User: The target is a heavy-metal-associated domain-containing protein from Bacteroidota: MRSVKKSATMAIAIVTFLAFTAFTNYKTETVKIQTSAVCGSCESTLKTALSKVDGIKSVSLNVDNAVLTVKYDSKQADTDKIRKAISLAGYDADDVKADPTAYENLHSCCKKDAVH

The starting antibody Fv, numbered sequentially along each chain, is: VH: EVQLQESGPSLVKPSQTLSLTCSVTGDSISFYRWSWIRKFPGNKLEYMGYISQDGRTNYHPSLKSRISITRDTSKNQYYLQLNSVTTEDTATYYCASPIIGVWGAGTTVTVSS VL: DIVLTQSPATLSVTPGDSVSLSCRASQSIEAYLHWYQQKSHESPRLLIKYAKHLHSGIPSRFSGSGSGTDFTLSINSVETEDFGMYFCQQNENGIWTFGGGTKLEIK

Co-folded model of the target and the binder:
Amino acid sequence: MRSVKKSATMAIAIVTFLAFTAFTNYKTETVKIQTSAVCGSCESTLKTALSKVDGIKSVSLNVDNAVLTVKYDSKQADTDKIRKAISLAGYDADDVKADPTAYENLHSCCKKDAVH
Amino acid sequence: EVQLQESGPSLVKPSQTLSLTCSVTGDSISFYRWSWIRKFPGNKLEYMGYISQDGRTNYHPSLKSRISITRDTSKNQYYLQLNSVTTEDTATYYCASPIIGVWGAGTTVTVSS
Amino acid sequence: DIVLTQSPATLSVTPGDSVSLSCRASQSIEAYLHWYQQKSHESPRLLIKYAKHLHSGIPSRFSGSGSGTDFTLSINSVETEDFGMYFCQQNENGIWTFGGGTKLEIK
């Protein structure tokens, strides 16, 4: 009787621990993508475009170095999806070139050849 | 905030493997794409390759048969391995993300008998 | 490989002079050209991105121009802190290459 109860209690604790560690191992990921963004209005454009992508939690542009910080749910998005979304917004994302049509539709101050 | 520091041997013999470490502080290595670049005597710079945020690599074709770039996210470090070195591999080696303007101080490696 | 040819190899100038440094690409690289400064015993410092965009914290006496194959870095009124090496770099095709450099030195 006592041996069976001890074994059942240990088995229940092990299952609960495994389920708990599975939930606690799931978290938001962060990636920092080099972009061709050159002005402050680029952040608004990028935020709007990436807000439409499932799994994106937050988007922040550092205008000084053109680095876009993206927090995302790793089950819904990944770095390839994020780079593609940046490209479709009209900006280069690491080695992924901007979509040509989206780039041409950017405000002139946001294009690569803009003078600041 | 983000800072890079190269470390490794200053002298390597021909035909050996050159191994360098870049230690990153100020942010997680997994957030960024990281590169190795070297400067030869005579002031020529060569881009060697990178490791991306998800751990995939891209190498300059001239080095592809000899180069390996890896990382250890628990140590916040990434590494260069260059096999079968010759005296022509004598250079100052930098870890960097050049377009965002972050560079290490560089480490000079001499390949000599 | 895309070859970047910088000229001249050396410029000797007096502080206060204005100078232009040339970078020519072996094929069109659109605006995918970047300029770096490297002083003795220092790591390279980014000056200009995408041919024309001044990097944050770089003095306004630096400027860049060009597209396609011909690019220029200009320094209006050279200061003593500007002496050193200048490199162009391209990343148009994912295989990054650097120019051979121009040394800016005091006359």

Advisor: All structures and binding effects here are computational predictions, with no experimental measurements behind them.

User: VH Asp27 forms a salt bridge with target Lys32, and VH Ile99 rests against target Gln34. Does VH D27F/I99L give the target a stronger partner?

Advisor: No, a far weaker one is predicted. Leu99 still meets Gln34, but Phe27 finds no steady contact. The lost salt bridge is a plausible cause, though this mutant cannot separate the swaps.

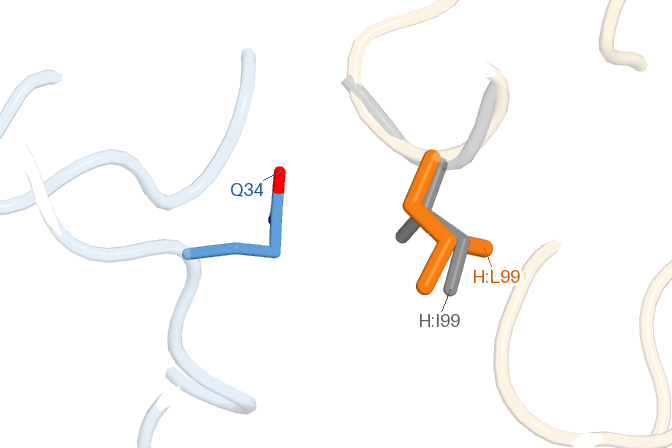
VH I99L beside target Gln34, with the old side chain gray, the new one orange and the target blue. Throughout, dashed lines are the polar contacts of just the one model drawn; the text counts only contacts that most of the models share.

User: VH Ile100 grazes target Gln34 and Val67, while VL His53 lies against target Val38. Does VH I100H/VL H53F make a better binder?

Advisor: No, a worse one in the predictions. His100 packs against Gln34 and Phe53 adds target Lys112, but VL Glu92 loses its salt bridge and backbone hydrogen bond to target Lys97. That may outweigh the added packing. The starting design remains the incumbent.

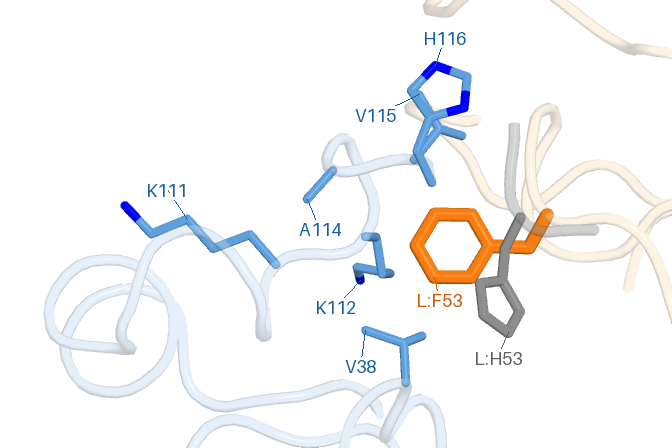
VL H53F near target Val38 and Lys112.

User: Does VH I99L alone, at the contact with target Gln34, strengthen or weaken the complex?

Advisor: It is predicted to strengthen it, and this mutant becomes the incumbent. Leucine touches the same residue, so contacts don't explain the gain; branching farther from the backbone may fit better. This also points to D27F as the problem in the first mutant.

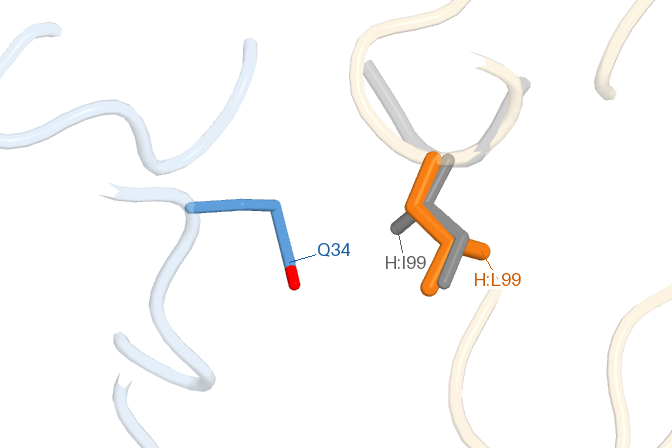
VH I99L next to target Gln34.

User: VH Arg33 touches target Asp94 and pairs with Asp95, and VH Arg56 pairs with target Asp80. Both sit near the like charge of target Arg83. What would you anticipate from VH R33Y/R56V?

Advisor: A steep decline in predicted binding. Neither new residue can be placed with confidence. Removing two positive charges from an aspartate-rich surface probably costs more than any relief of repulsion returns.

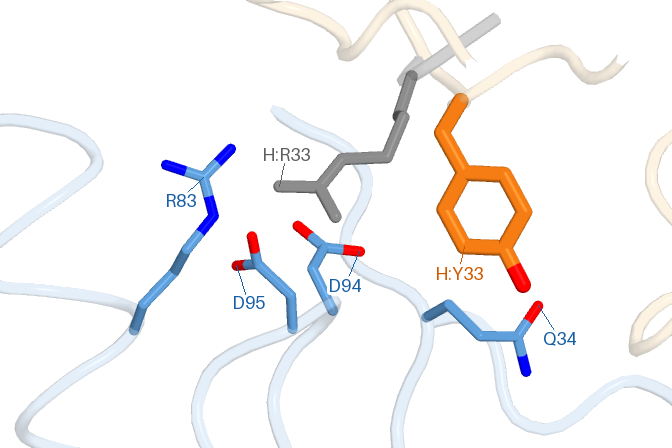
VH R33Y with target Arg83, Asp94 and Asp95.

User: Does VH D27Y, replacing the salt bridge to target Lys32, yield a stronger partner than the incumbent?

Advisor: No, a much weaker one is expected. Tyr27 leans on Lys32, but hydrogen bonds vanish between VH Tyr32 and that lysine, and between VH Asp54 and target Thr79. A neutral ring seems a poor substitute for a complementary charge.

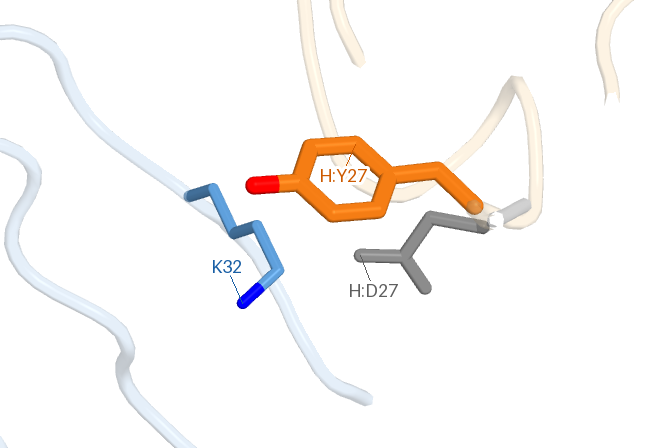
VH D27Y beside target Lys32.

User: Is the binder better with VH D27R in place of that same acidic partner for Lys32?

Advisor: No, it is modelled as far worse. Arg27 puts a positive charge near target Lys32, likely turning attraction into repulsion, and the hydrogen bond from VH Tyr32 goes again.

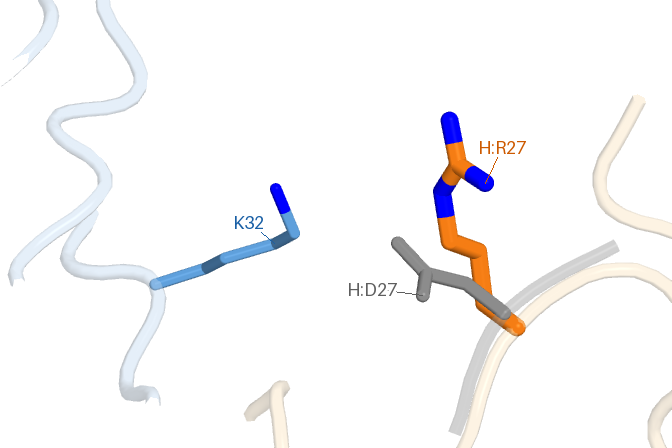
VH D27R facing target Lys32.

User: VH R33H replaces the arginine that engages target Asp94 and Asp95. Does it strengthen or weaken the complex?

Advisor: It weakens the predicted complex greatly. His33 keeps touching Asp94 and hydrogen-bonds to target Arg83, but the Asp95 salt bridge is gone. Histidine is shorter and mostly neutral, which probably suits this acidic patch poorly.

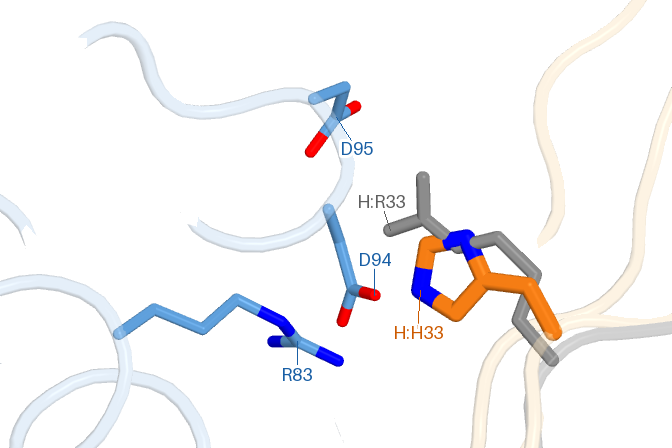
VH R33H among target Arg83, Asp94 and Asp95.

User: What would you expect from VH R33K, facing those same aspartates?

Advisor: Essentially no change in predicted binding, so the incumbent keeps arginine. Lys33 only brushes target Asp94 and Asp95. Set beside histidine, this suggests that a nearby positive charge matters more than an exact salt bridge.

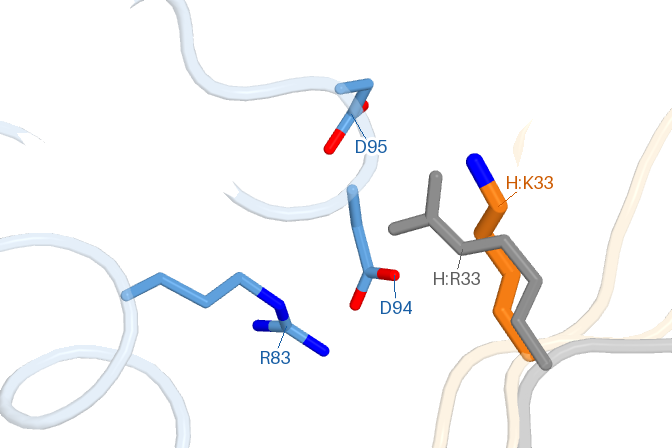
VH R33K with target Arg83, Asp94 and Asp95.

User: VL His53 touches only target Val38. Does VL H53R give the target a stronger partner?

Advisor: Yes, a stronger one is predicted, and it takes over as incumbent. Arg53 keeps Val38, reaches target Asp113, and hydrogen-bonds to the target backbone at Ser36, Ala37 and Lys112. Its long, positive side chain seems well suited to bridging these two loops.

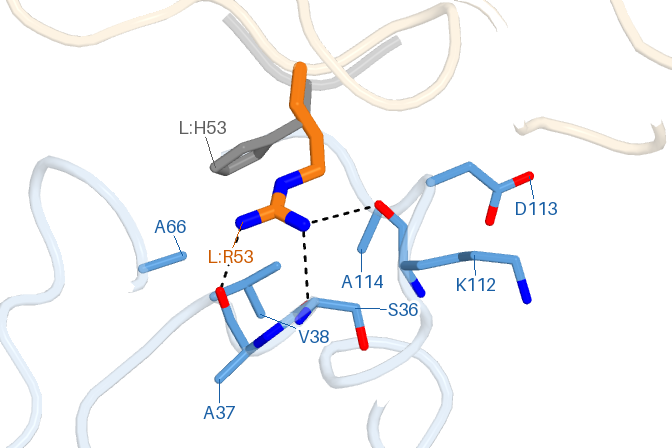
VL H53R among target Ser36, Ala37, Val38, Lys112 and Asp113.

User: In this incumbent, VH Ile100 rests on target Val67 and VL Ala31 on target Asp113. Does VH I100Q/VL A31L improve the binder?

Advisor: Yes, by prediction it does, and both swaps carry forward. Gln100 keeps Val67, adds target Asn65 and makes a backbone hydrogen bond with target Gln34. Leu31 stays against Asp113, which now touches VL Lys52 instead of Arg53. A snugger fit may be responsible, but neither swap can be credited alone.

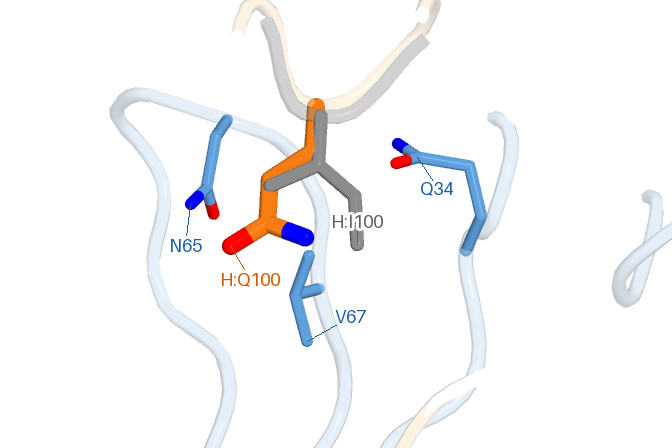
VH I100Q near target Gln34, Asn65 and Val67.

User: VH Leu99 sits against target Gln34. Does VH L99V strengthen or weaken the complex?

Advisor: It weakens the modelled complex. Val99 still reaches Gln34, but neighbouring VH Gln100 loses its hydrogen bond there and its contact with target Asn65. Valine, like isoleucine, branches close to the backbone, which may seat this loop less well.

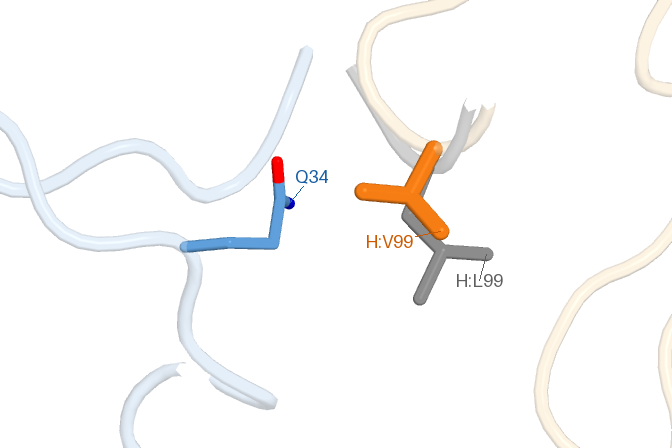
VH L99V beside target Gln34.

User: VL Arg53 now touches target Val38 and hydrogen-bonds to the Ser36 backbone. What would you anticipate from VL R53Y?

Advisor: A decline in predicted binding. Tyr53 packs against target Val38, Lys112 and His116 and hydrogen-bonds to the backbone of Lys111, Lys112 and Ala114. However, the Ser36 bond goes, as do the VL Tyr50 hydrogen bond to target Asp92 and the VL Lys52 salt bridge to target Asp113. The ring may win its contacts at its neighbours' expense.

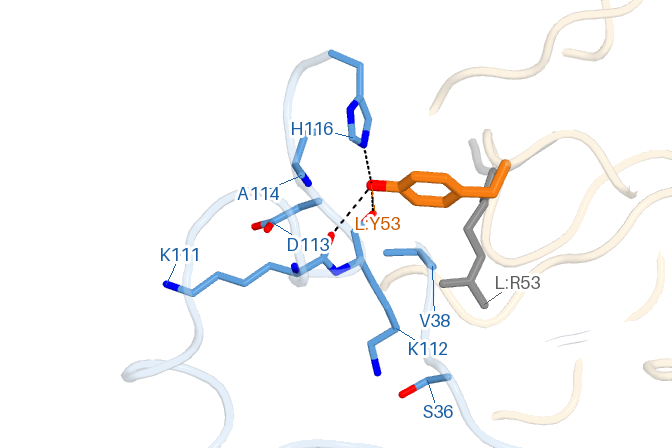
VL R53Y with target Ser36, Val38, Lys112 and His116.

User: Does VH D27Q, at the salt bridge with target Lys32, make a stronger partner than the incumbent?

Advisor: No, it is computed to be far weaker. Gln27 holds no steady contact, and VH Tyr32 and Gln100 both lose hydrogen bonds to the target. Polarity without negative charge appears insufficient.

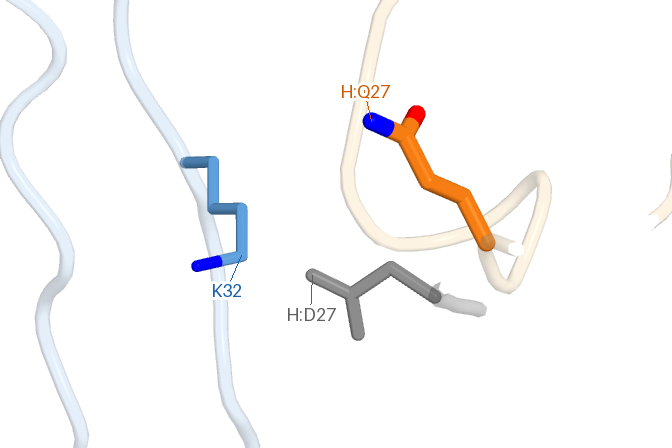
VH D27Q near target Lys32.

User: VL Tyr32 and Tyr50 both hydrogen-bond to target Asp92. Tyr32 also touches target Lys97, and Tyr50 touches Ser36 and Lys112. Does VL Y32W/Y50R make a better binder?

Advisor: No, a much worse one is predicted. Trp32 spreads over target Asp92, Asp94, Asp95 and Lys97, while Arg50 keeps only Ser36. Both hydrogen bonds to Asp92 disappear, and VH Leu99 and Gln100 lose their hold on target Gln34. The tyrosine hydroxyls may help position both chains, though either swap could be at fault.

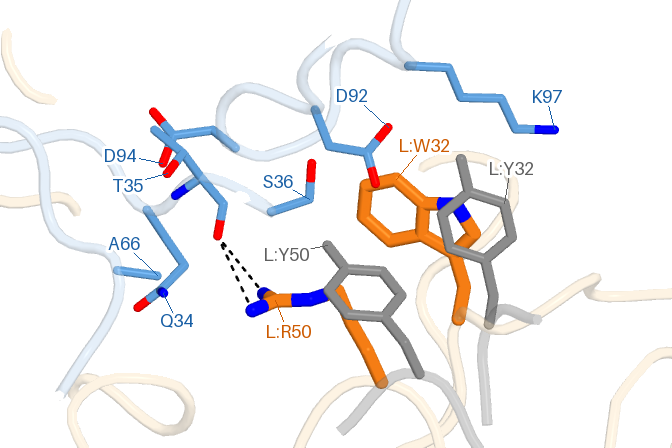
VL Y32W/Y50R with target Gln34, Ser36, Asp92, Asp94 and Lys97.

User: VH Tyr50 hydrogen-bonds to target Asp95, and VL Glu30 just skims target Lys97. Does VH Y50V/VL E30D strengthen or weaken the complex?

Advisor: Neither, according to the predictions, and the incumbent stays. Both new residues lack steady target contacts. The hydrogen bond seems dispensable, perhaps because VH Arg33 also engages Asp95, although the swaps could offset each other.

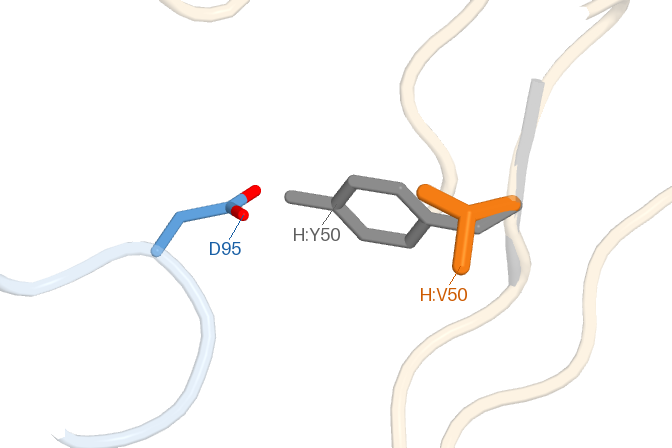
VH Y50V near target Asp95.

User: What do you expect if VH D27E replaces the aspartate paired with target Lys32?

Advisor: A decline in predicted binding, though milder than with the other swaps here. Glu27 keeps the salt bridge, while VL His55 loses contact with target Asn65. Charge seems to matter most, with the shorter acid probably giving better spacing.

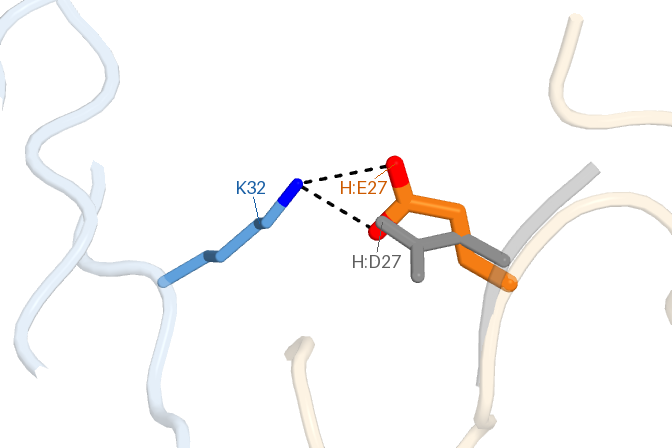
VH D27E beside target Lys32.

User: VH Gln53 touches target Val31 and hydrogen-bonds to Arg83, Asp94 and the backbone of Lys32, the lysine that VH Asp27 pairs with. Does VH D27Y/Q53N give a stronger partner?

Advisor: No, a far weaker one is expected. Tyr27 has no lasting contact, and the shorter Asn53 keeps only Val31 and Arg83. D27Y was already very costly alone, so the share due to Q53N is unclear.

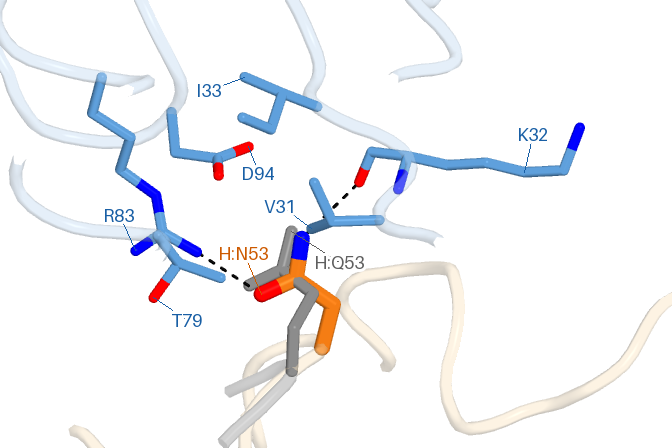
VH Q53N among target Val31, Lys32, Arg83 and Asp94.

User: Which design comes out best overall?

Advisor: The one carrying VH I99L/I100Q and VL A31L/H53R, which is predicted to bind far better than the start, with a confidently modelled interface: VH: EVQLQESGPSLVKPSQTLSLTCSVTGDSISFYRWSWIRKFPGNKLEYMGYISQDGRTNYHPSLKSRISITRDTSKNQYYLQLNSVTTEDTATYYCASPLQGVWGAGTTVTVSS VL: DIVLTQSPATLSVTPGDSVSLSCRASQSIELYLHWYQQKSHESPRLLIKYAKRLHSGIPSRFSGSGSGTDFTLSINSVETEDFGMYFCQQNENGIWTFGGGTKLEIK

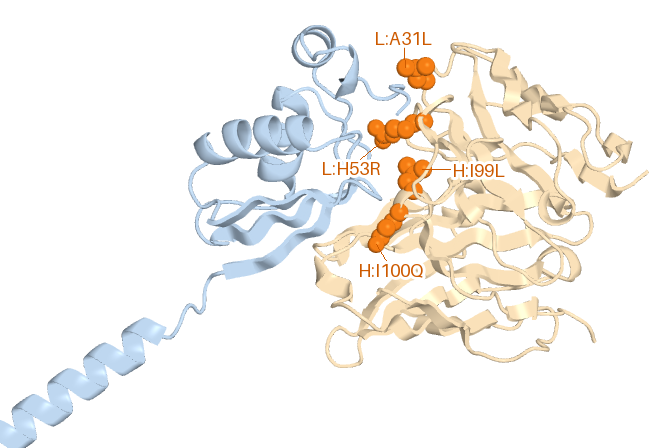
The whole final complex, with the target pale blue, the binder pale orange and the side chains that differ from the start as orange spheres.

User: What does this target want from a binder?

Advisor: Above all, the predictions favor matched charges: aspartate at VH 27 for target Lys32, and arginine or lysine at VH 33 for target Asp94 and Asp95. They also favor leucine at VH 99 against target Gln34, arginine at VL 53 by target Ser36 and Val38, and VH Gln100 together with VL Leu31.

VL Tyr32 and Tyr50 at target Asp92, VH Arg56 at target Asp80 and VH Gln53 along the Lys32 strand look worth keeping, though each changes only in a double mutant. VH 50 and VL 30 appear more tolerant.

The predictions argue against neutral or positive residues at VH 27, losing the charge at VH 33, valine at VH 99, and aromatic rings that add contacts while existing salt bridges and hydrogen bonds disappear.